# Editing a nanobody against Acholeplasma protoporphyrinogen oxidase

Target, Acholeplasma protoporphyrinogen oxidase (possibly a single domain): MSHYFINDPNLKSQERVYHINFANQPFEFTTDKGVFSQDGLDFGSELLLKEVQIKPETKTLLDVGCGVGVLGIILKKLNPGLEVTMSDVNLRALSLAKKNAQKNQIDAKIIESNLYEHIDDKFDLIISNPPIRAGKKIIYTLYSDAIKHLNAGGELWIVVRKQQGAKSTIEFLKTRYDQVDVVARDKGFYIIKSKKN

Starting nanobody (VHH, 120 residues): QVQLQESGGGSVQAGGSLRLSCVASGSISNIFFMDWYRQAPGKQRELVAGINSNGSTEYGDFVKGRFTISRDNAKNTVYLQMDSLKPEDTAVYYCAAEGDSPSGRFKEYWGHGTQVTVSS

Modelled complex:
Amino acid sequence: MSHYFINDPNLKSQERVYHINFANQPFEFTTDKGVFSQDGLDFGSELLLKEVQIKPETKTLLDVGCGVGVLGIILKKLNPGLEVTMSDVNLRALSLAKKNAQKNQIDAKIIESNLYEHIDDKFDLIISNPPIRAGKKIIYTLYSDAIKHLNAGGELWIVVRKQQGAKSTIEFLKTRYDQVDVVARDKGFYIIKSKKN
Amino acid sequence: QVQLQESGGGSVQAGGSLRLSCVASGSISNIFFMDWYRQAPGKQRELVAGINSNGSTEYGDFVKGRFTISRDNAKNTVYLQMDSLKPEDTAVYYCAAEGDSPSGRFKEYWGHGTQVTVSS
């Protein structure tokens, strides 16, 4: 589960370590029980990782709302030539994302940004699994403003639950992007690819 | 419009087998998924099996292992092979599809259903 979180300075830190096996490789992540969900690799994020296509011409990726870095770190480790940027508004999450990048021996650019406020670059690929608690307005802004940060032919890849408005999300994306494809569905999770020409 | 036509339903003794077919026809822009659902009297409609255009499949927990979904993309046809049938499998089986209409809207399409009856 990607975590989009406003840090609460009154919460006590309770760091926890968990392990993920993905694509026959082990990964180790530190998270904070007092700030983030206790789930490891949630089903939606796992499905997104399985389905996202890193083409030979794909050079740059943004993981927006990266949380402790699970998506961006795994994709960088599996694709060493990819230039990965991870962003979040939550400073505690970014501190953990930096630690986790070092633990998993990957190099990534890590930026504090509320959505795209401090993102100046464009990317071939943007991925996100924002938490539903961020709210529909913020989540739809994340989807629509991504287009300003996509290179020509670039793609936004997201995961959405059917019961959390996947159909309305698909129709919204079709009003903003030139192509919208539903790439996969499993256990009520939809993987949706949106492309800028 | 996309039209879904089921066939292959009927009555069978417990332990028997049936093969359901569903043909999608009409103005089809892009079908992402084809599925089988079932509904027994007094129960909610539930997913039996689904298959995407790439062949990846999904099954309901209680039918896993006994049923197999397959797809012929050239014919826009989905099949459900049902083996080791139990009286609890008695239901109306519906074909469903998710995809784009010719106007580009994401839509769900439903067949009229076919009865499967499994006697003790």

The target site comprised strand residues W157, D178 to R185 and Y190, helix residues E51, K167, I170, E171 and K174, and loop residues Q53 and K162. Numbering is sequential along each chain and follows no antibody scheme. All structures and outcomes here are computed predictions, and none was checked by experiment. The starting nanobody could not be placed confidently on the target.

## Step 1: N30L/N52T

With N30L in CDR1 and N52T in CDR2, predicted affinity fell. Neither this variant nor its parent had a reliable pose, so contacts could not explain the difference. The starting design was kept.

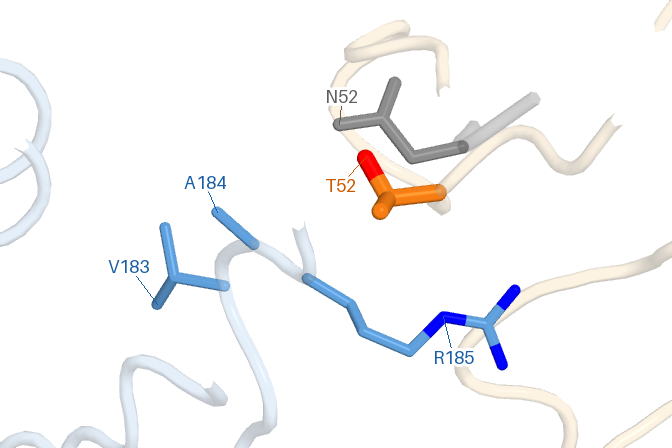
N52T with target V183, A184 and R185, showing the old side chain in gray, the new one in orange and target residues in blue. These views use one predicted model apiece and draw its polar contacts as dashes; the text follows the consensus of the predictions, so the two can differ.

## Step 2: S53R/N54R

S53R/N54R, both in CDR2, raised predicted affinity and gave the best design so far. A defined pose emerged, with R53 forming a salt bridge to target D181 and R54 another to target E51. Long, positive side chains plausibly anchored the loop by reaching carboxylates that serine and asparagine could not neutralize.

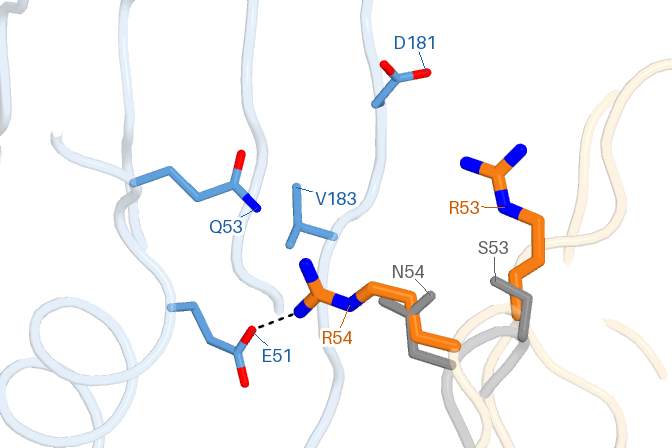
S53R and N54R with target E51, Q53, D181 and V183.

## Step 3: F33L/R105P

Predicted affinity fell sharply with F33L/R105P, and the pair was discarded. In CDR1, F33 had lain against target V182, A184, R185 and Y190, while R105 in CDR3 only grazed target E171. The variant had no dependable pose. Leucine may have covered too little of the strand, or proline may have distorted CDR3.

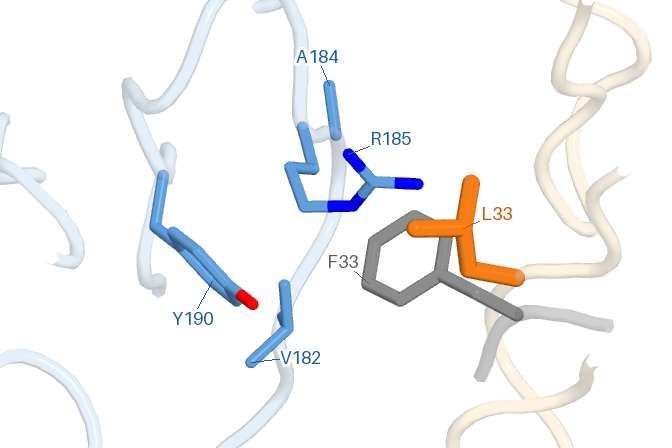
F33L with target V182, A184, R185 and Y190.

## Step 4: F32L/D35Y

The CDR1 edits F32L/D35Y caused a large fall in predicted affinity and were dropped. F32 had rested on target D181 and V182, and D35 had formed a salt bridge with target R185. Removing both a ring and a complementary charge left the binding mode uncertain, and either loss could have been responsible.

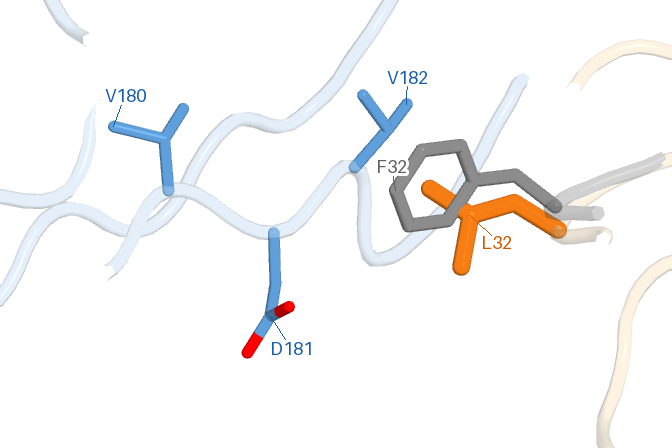
F32L, overlaid on the earlier design's pose, with target V180, D181 and V182.

## Step 5: R54W/F106L

After R54W/F106L, predicted affinity fell steeply, so the step 2 design stayed. Tryptophan could not replace the ionic link from R54 to target E51. In CDR3, F106 had packed against target K167, I170 and V182 and made a backbone hydrogen bond to target E171. Leucine may have filled that space poorly, but no credible pose remained to show it.

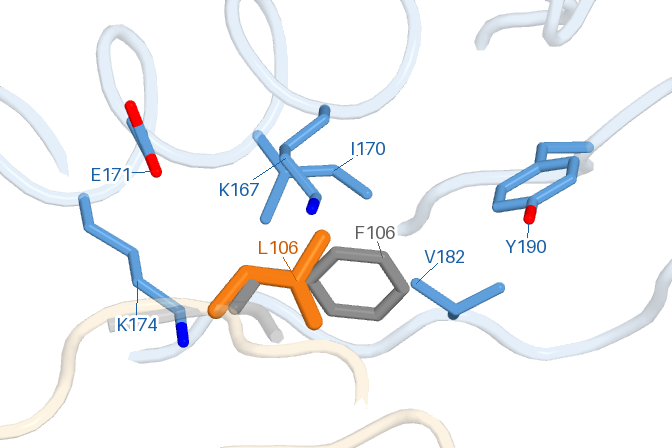
F106L with target K167, I170, E171, K174, V182 and Y190.

## Step 6: F33L/R54Y

F33L/R54Y lowered predicted affinity and was not kept. The edits removed the ring lying on the target strand and the charge paired with target E51, and the pose became unreliable. The fall was smaller than in step 3, which shared F33L, suggesting that the accompanying edit also mattered.

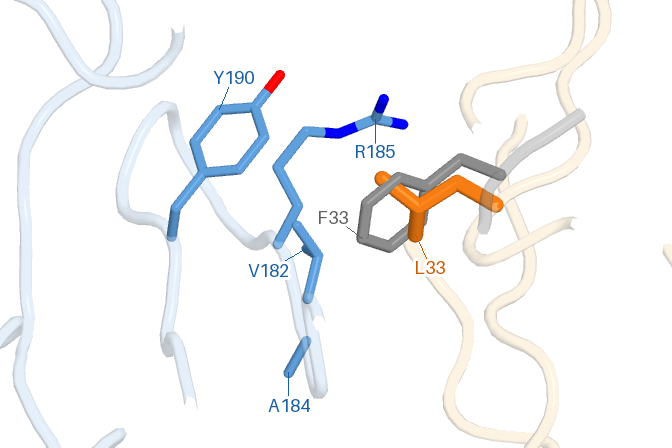
F33L with target V182, A184, R185 and Y190.

## Step 7: S29L/D100L

Predicted affinity rose substantially with S29L/D100L, which became the best design so far. In CDR3, a salt bridge from D100 to target K174 gave way to L100 packing on target I170 and K174. Covering the isoleucine and the lysine's hydrocarbon stem may have been worth more than an exposed ion pair. Position 29 in CDR1 had no persistent contact before or after.

Elsewhere, binder F32, R53 and R54 gained packing on target I170, D181 and Q53, respectively, and binder E58 moved away from the like-charged target D186. Binder E98 lost its packing on target Y190, as did F106 on target V182.

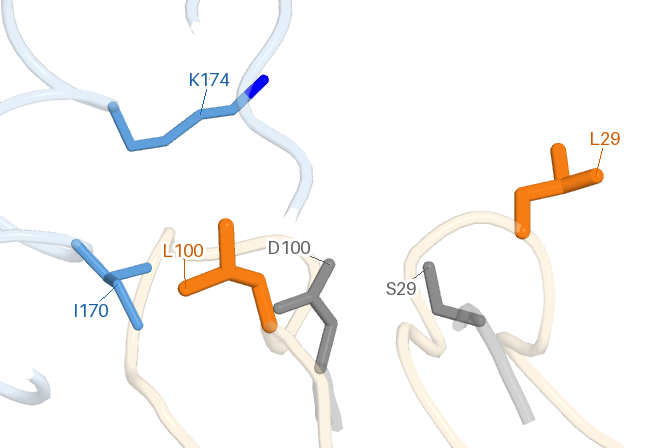
S29L and D100L with target I170 and K174.

## Step 8: F32K/D35N

F32K/D35N brought a steep fall in predicted affinity and was set aside. Lysine replaced a ring that had covered target I170, D181 and V182, and asparagine removed the charge paired with target R185. The nanobody could no longer be placed with confidence, suggesting that this patch needed the ring, the acid or both.

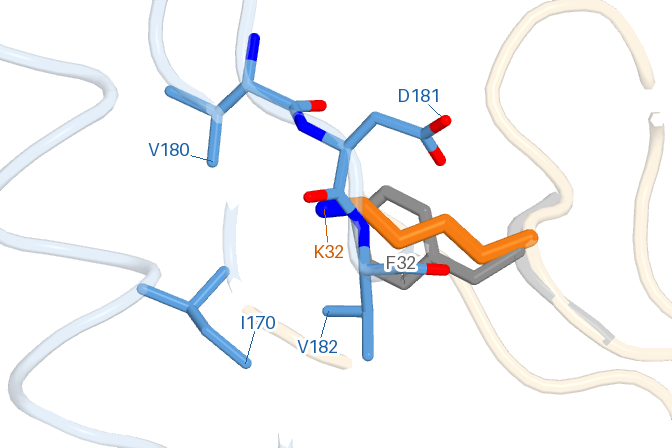
F32K, overlaid on the earlier design's pose, with target I170, V180, D181 and V182.

## Step 9: F32V/F33I/R105E

With F32V/F33I/R105E, predicted affinity fell heavily, leaving the step 7 design in place. The variant lacked a defined pose. Valine and isoleucine were hydrophobic but perhaps too small to replace the rings spanning target I170, D181, V182, A184 and R185. Glutamate at binder position 105 may also have repelled target E171, which the arginine had brushed.

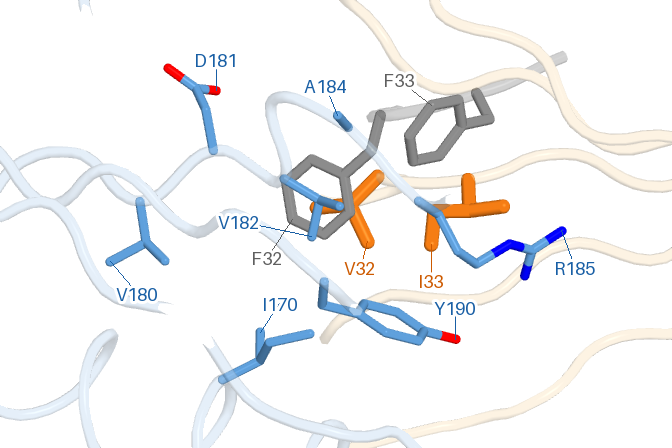
F32V and F33I with target I170, V180, D181, V182, A184, R185 and Y190.

## Step 10: N30K/M34F/P102L

N30K/M34F/P102L produced a rise in predicted affinity and was carried forward. None of the old residues had held a lasting target contact. K30 now formed a salt bridge with target D181, F34 lightly touched target R185, and L102 still had no regular partner.

Binder R53 lost its contacts with target D181, so the new bridge was an exchange. Binder L29 gained packing on target K174 and F33 on target V183, while F32 shifted from target I170 to V180. A closer fit of CDR1 may explain the rise, though no single edit could be credited.

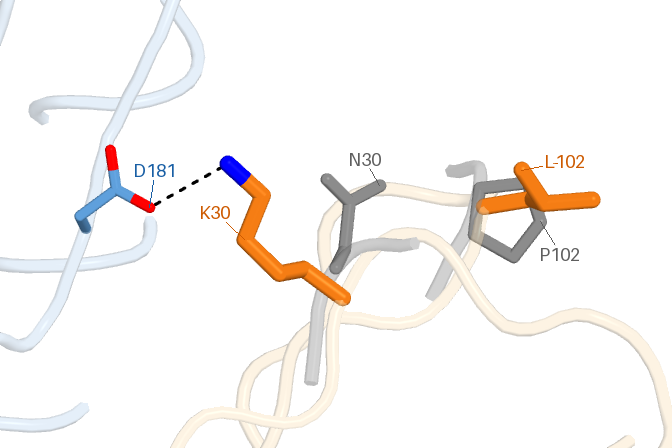
N30K and P102L with target D181.

## Step 11: F33L/D35E

Predicted affinity fell markedly with F33L/D35E, and both edits were dropped. F33 had spanned target V182 to R185, and D35 had paired with target R185. Although glutamate preserved the charge, the pose became uncertain. The longer acid, the missing ring or both may have spoiled the fit.

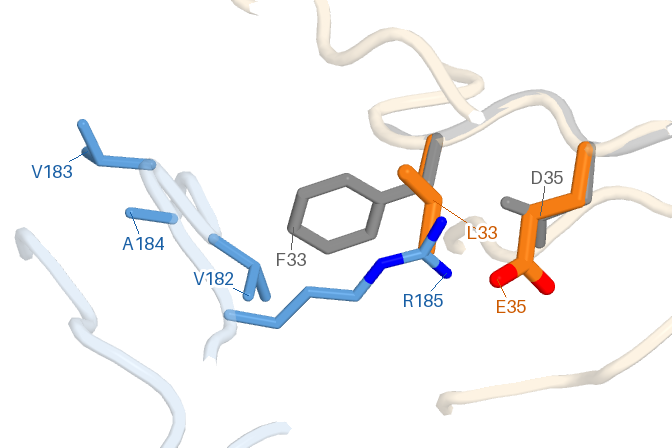
F33L and D35E, overlaid on the earlier design's pose, with target V182, V183, A184 and R185.

## Step 12: E58D/G104L

E58D/G104L lowered predicted affinity, and the step 10 design was retained. Shortening E58 in CDR2 removed a faint contact with target R185. In CDR3, G104 had skimmed target E171, whereas L104 packed on target K174. These contacts did not explain the fall, although replacing glycine may have strained the loop.

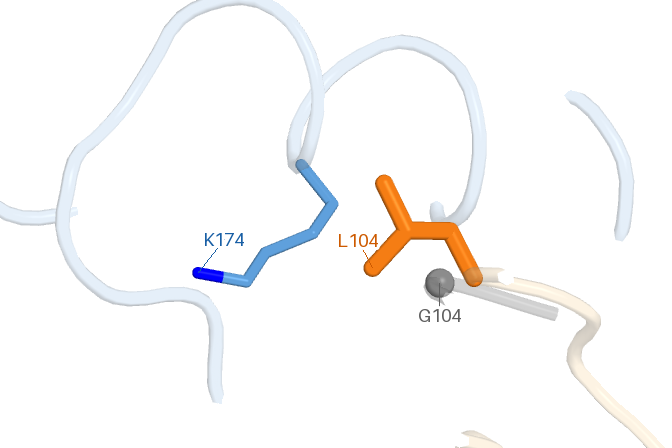
G104L with target K174.

## Step 13: F32K/F33G/F34I

A large fall in predicted affinity followed F32K/F33G/F34I, which was discarded. F32 and F33 had together covered target V180 to R185, whereas F34 made only marginal contact with target R185. Stripping out these rings probably removed much of CDR1's packing surface, and no reliable pose was found.

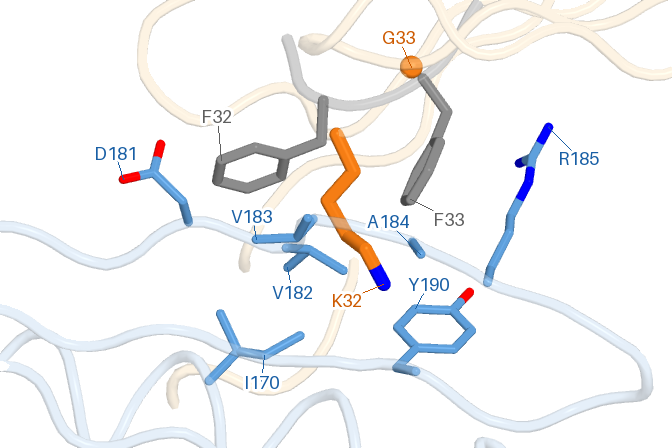
F32K and F33G, overlaid on the earlier design's pose, with target I170, D181, V182, V183, A184, R185 and Y190.

## Step 14: F33W/R105I

F33W/R105I made predicted affinity fall sharply and was not adopted. The pose survived, with W33 still on target V182, A184 and R185 but no longer on V183. I105 grazed target K167 and E171, where R105 had grazed only E171. Such modest changes did not account for the size of the fall, though a bulkier ring or the lost positive charge may have contributed.

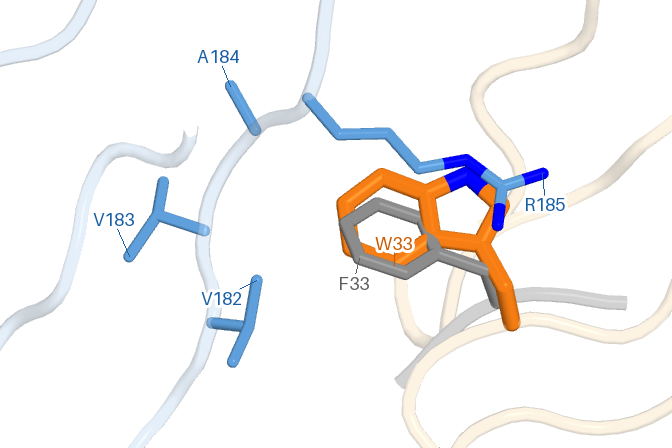
F33W with target V182, V183, A184 and R185.

## Step 15: N52H/L100D

With N52H/L100D, predicted affinity fell a long way, and the step 10 design remained. H52 kept the hydrogen bond that N52 had made to the target V183 backbone, added one to the V182 backbone and packed on V183. D100 restored the salt bridge to target K174 at the cost of leucine's packing on target I170.

Binder G104, F106 and E108 gained contacts with target K174, V182 and K162, respectively, but L29, F32 and F33 lost packing on target K174, V180 and V183. Together with step 7, this suggested that nonpolar packing mattered more here than extra polar links, although position 100 was never changed alone.

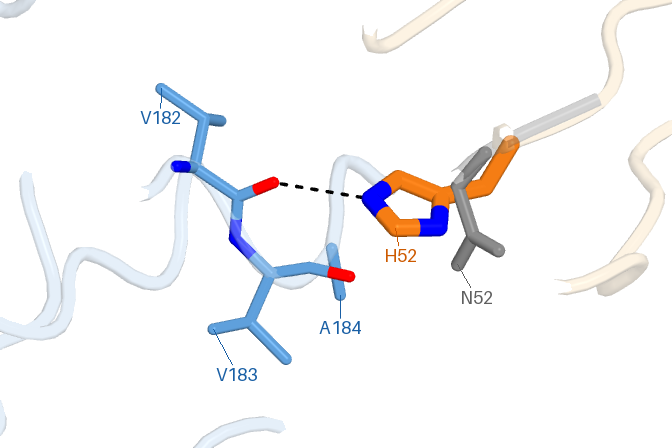
N52H with target V182, V183 and A184.

## Step 16: L29Y

Predicted affinity rose with L29Y, and the edit was kept. Tyrosine preserved leucine's packing on target K174 and added a hydrogen bond to the target V180 backbone, plausibly through its hydroxyl. Binder K30 also gained packing on target D181, R53 recovered its salt bridge there, and R54 formed a hydrogen bond to the target E51 backbone. Because it was made alone, this edit could be credited with the rise.

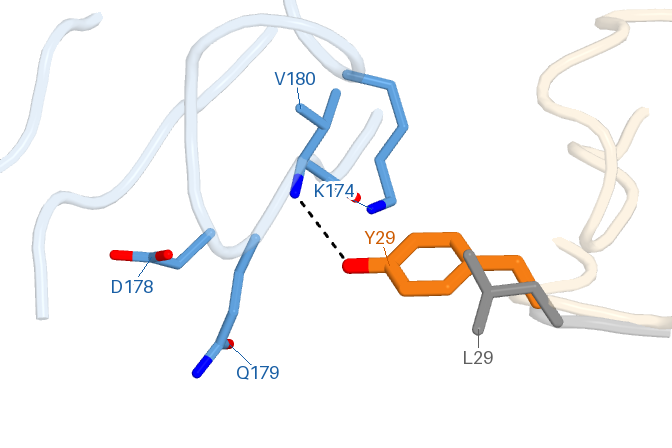
L29Y with target K174, D178, Q179 and V180.

## The final design and the target's preferences

The step 16 design was the best overall, with a confidently modelled interface and a predicted affinity far above that of the start. It carried S29Y/N30K/M34F/S53R/N54R/D100L/P102L.

Final nanobody: QVQLQESGGGSVQAGGSLRLSCVASGSIYKIFFFDWYRQAPGKQRELVAGINRRGSTEYGDFVKGRFTISRDNAKNTVYLQMDSLKPEDTAVYYCAAEGLSLSGRFKEYWGHGTQVTVSS

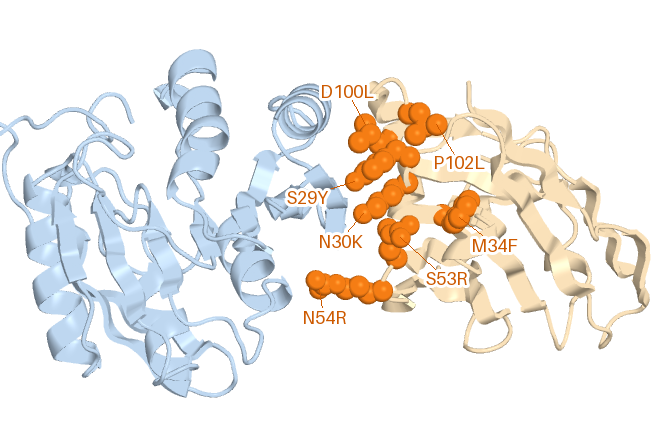
The final complex, with the target in pale blue, the nanobody in pale orange and side chains that differ from the start as orange spheres.

The predictions favored broad packing along the target strand from V180 to R185, supplied by binder F32 and F33, with N52 hydrogen-bonded to its backbone. Against the target helix from K167 to K174, they favored the hydrophobic binder residues L100 and F106. Tyrosine at binder position 29 linked the two surfaces by packing on the helix and hydrogen-bonding to the strand.

Complementary charges surrounded this core. Binder K30 and R53 paired with target D181, R54 with target E51, and R105 with target E171, despite lying near target K167. Binder D35 paired with target R185, and E98 with target K162 and R185 while also contacting Y190.

The predictions argued against replacing binder F32, F33 or F106, even with other hydrophobic residues, and against altering D35, R54 or R105. They also disfavored aspartate at binder position 100, despite its salt bridge. All these cautions came from combined edits, so the cost of each one alone remained uncertain.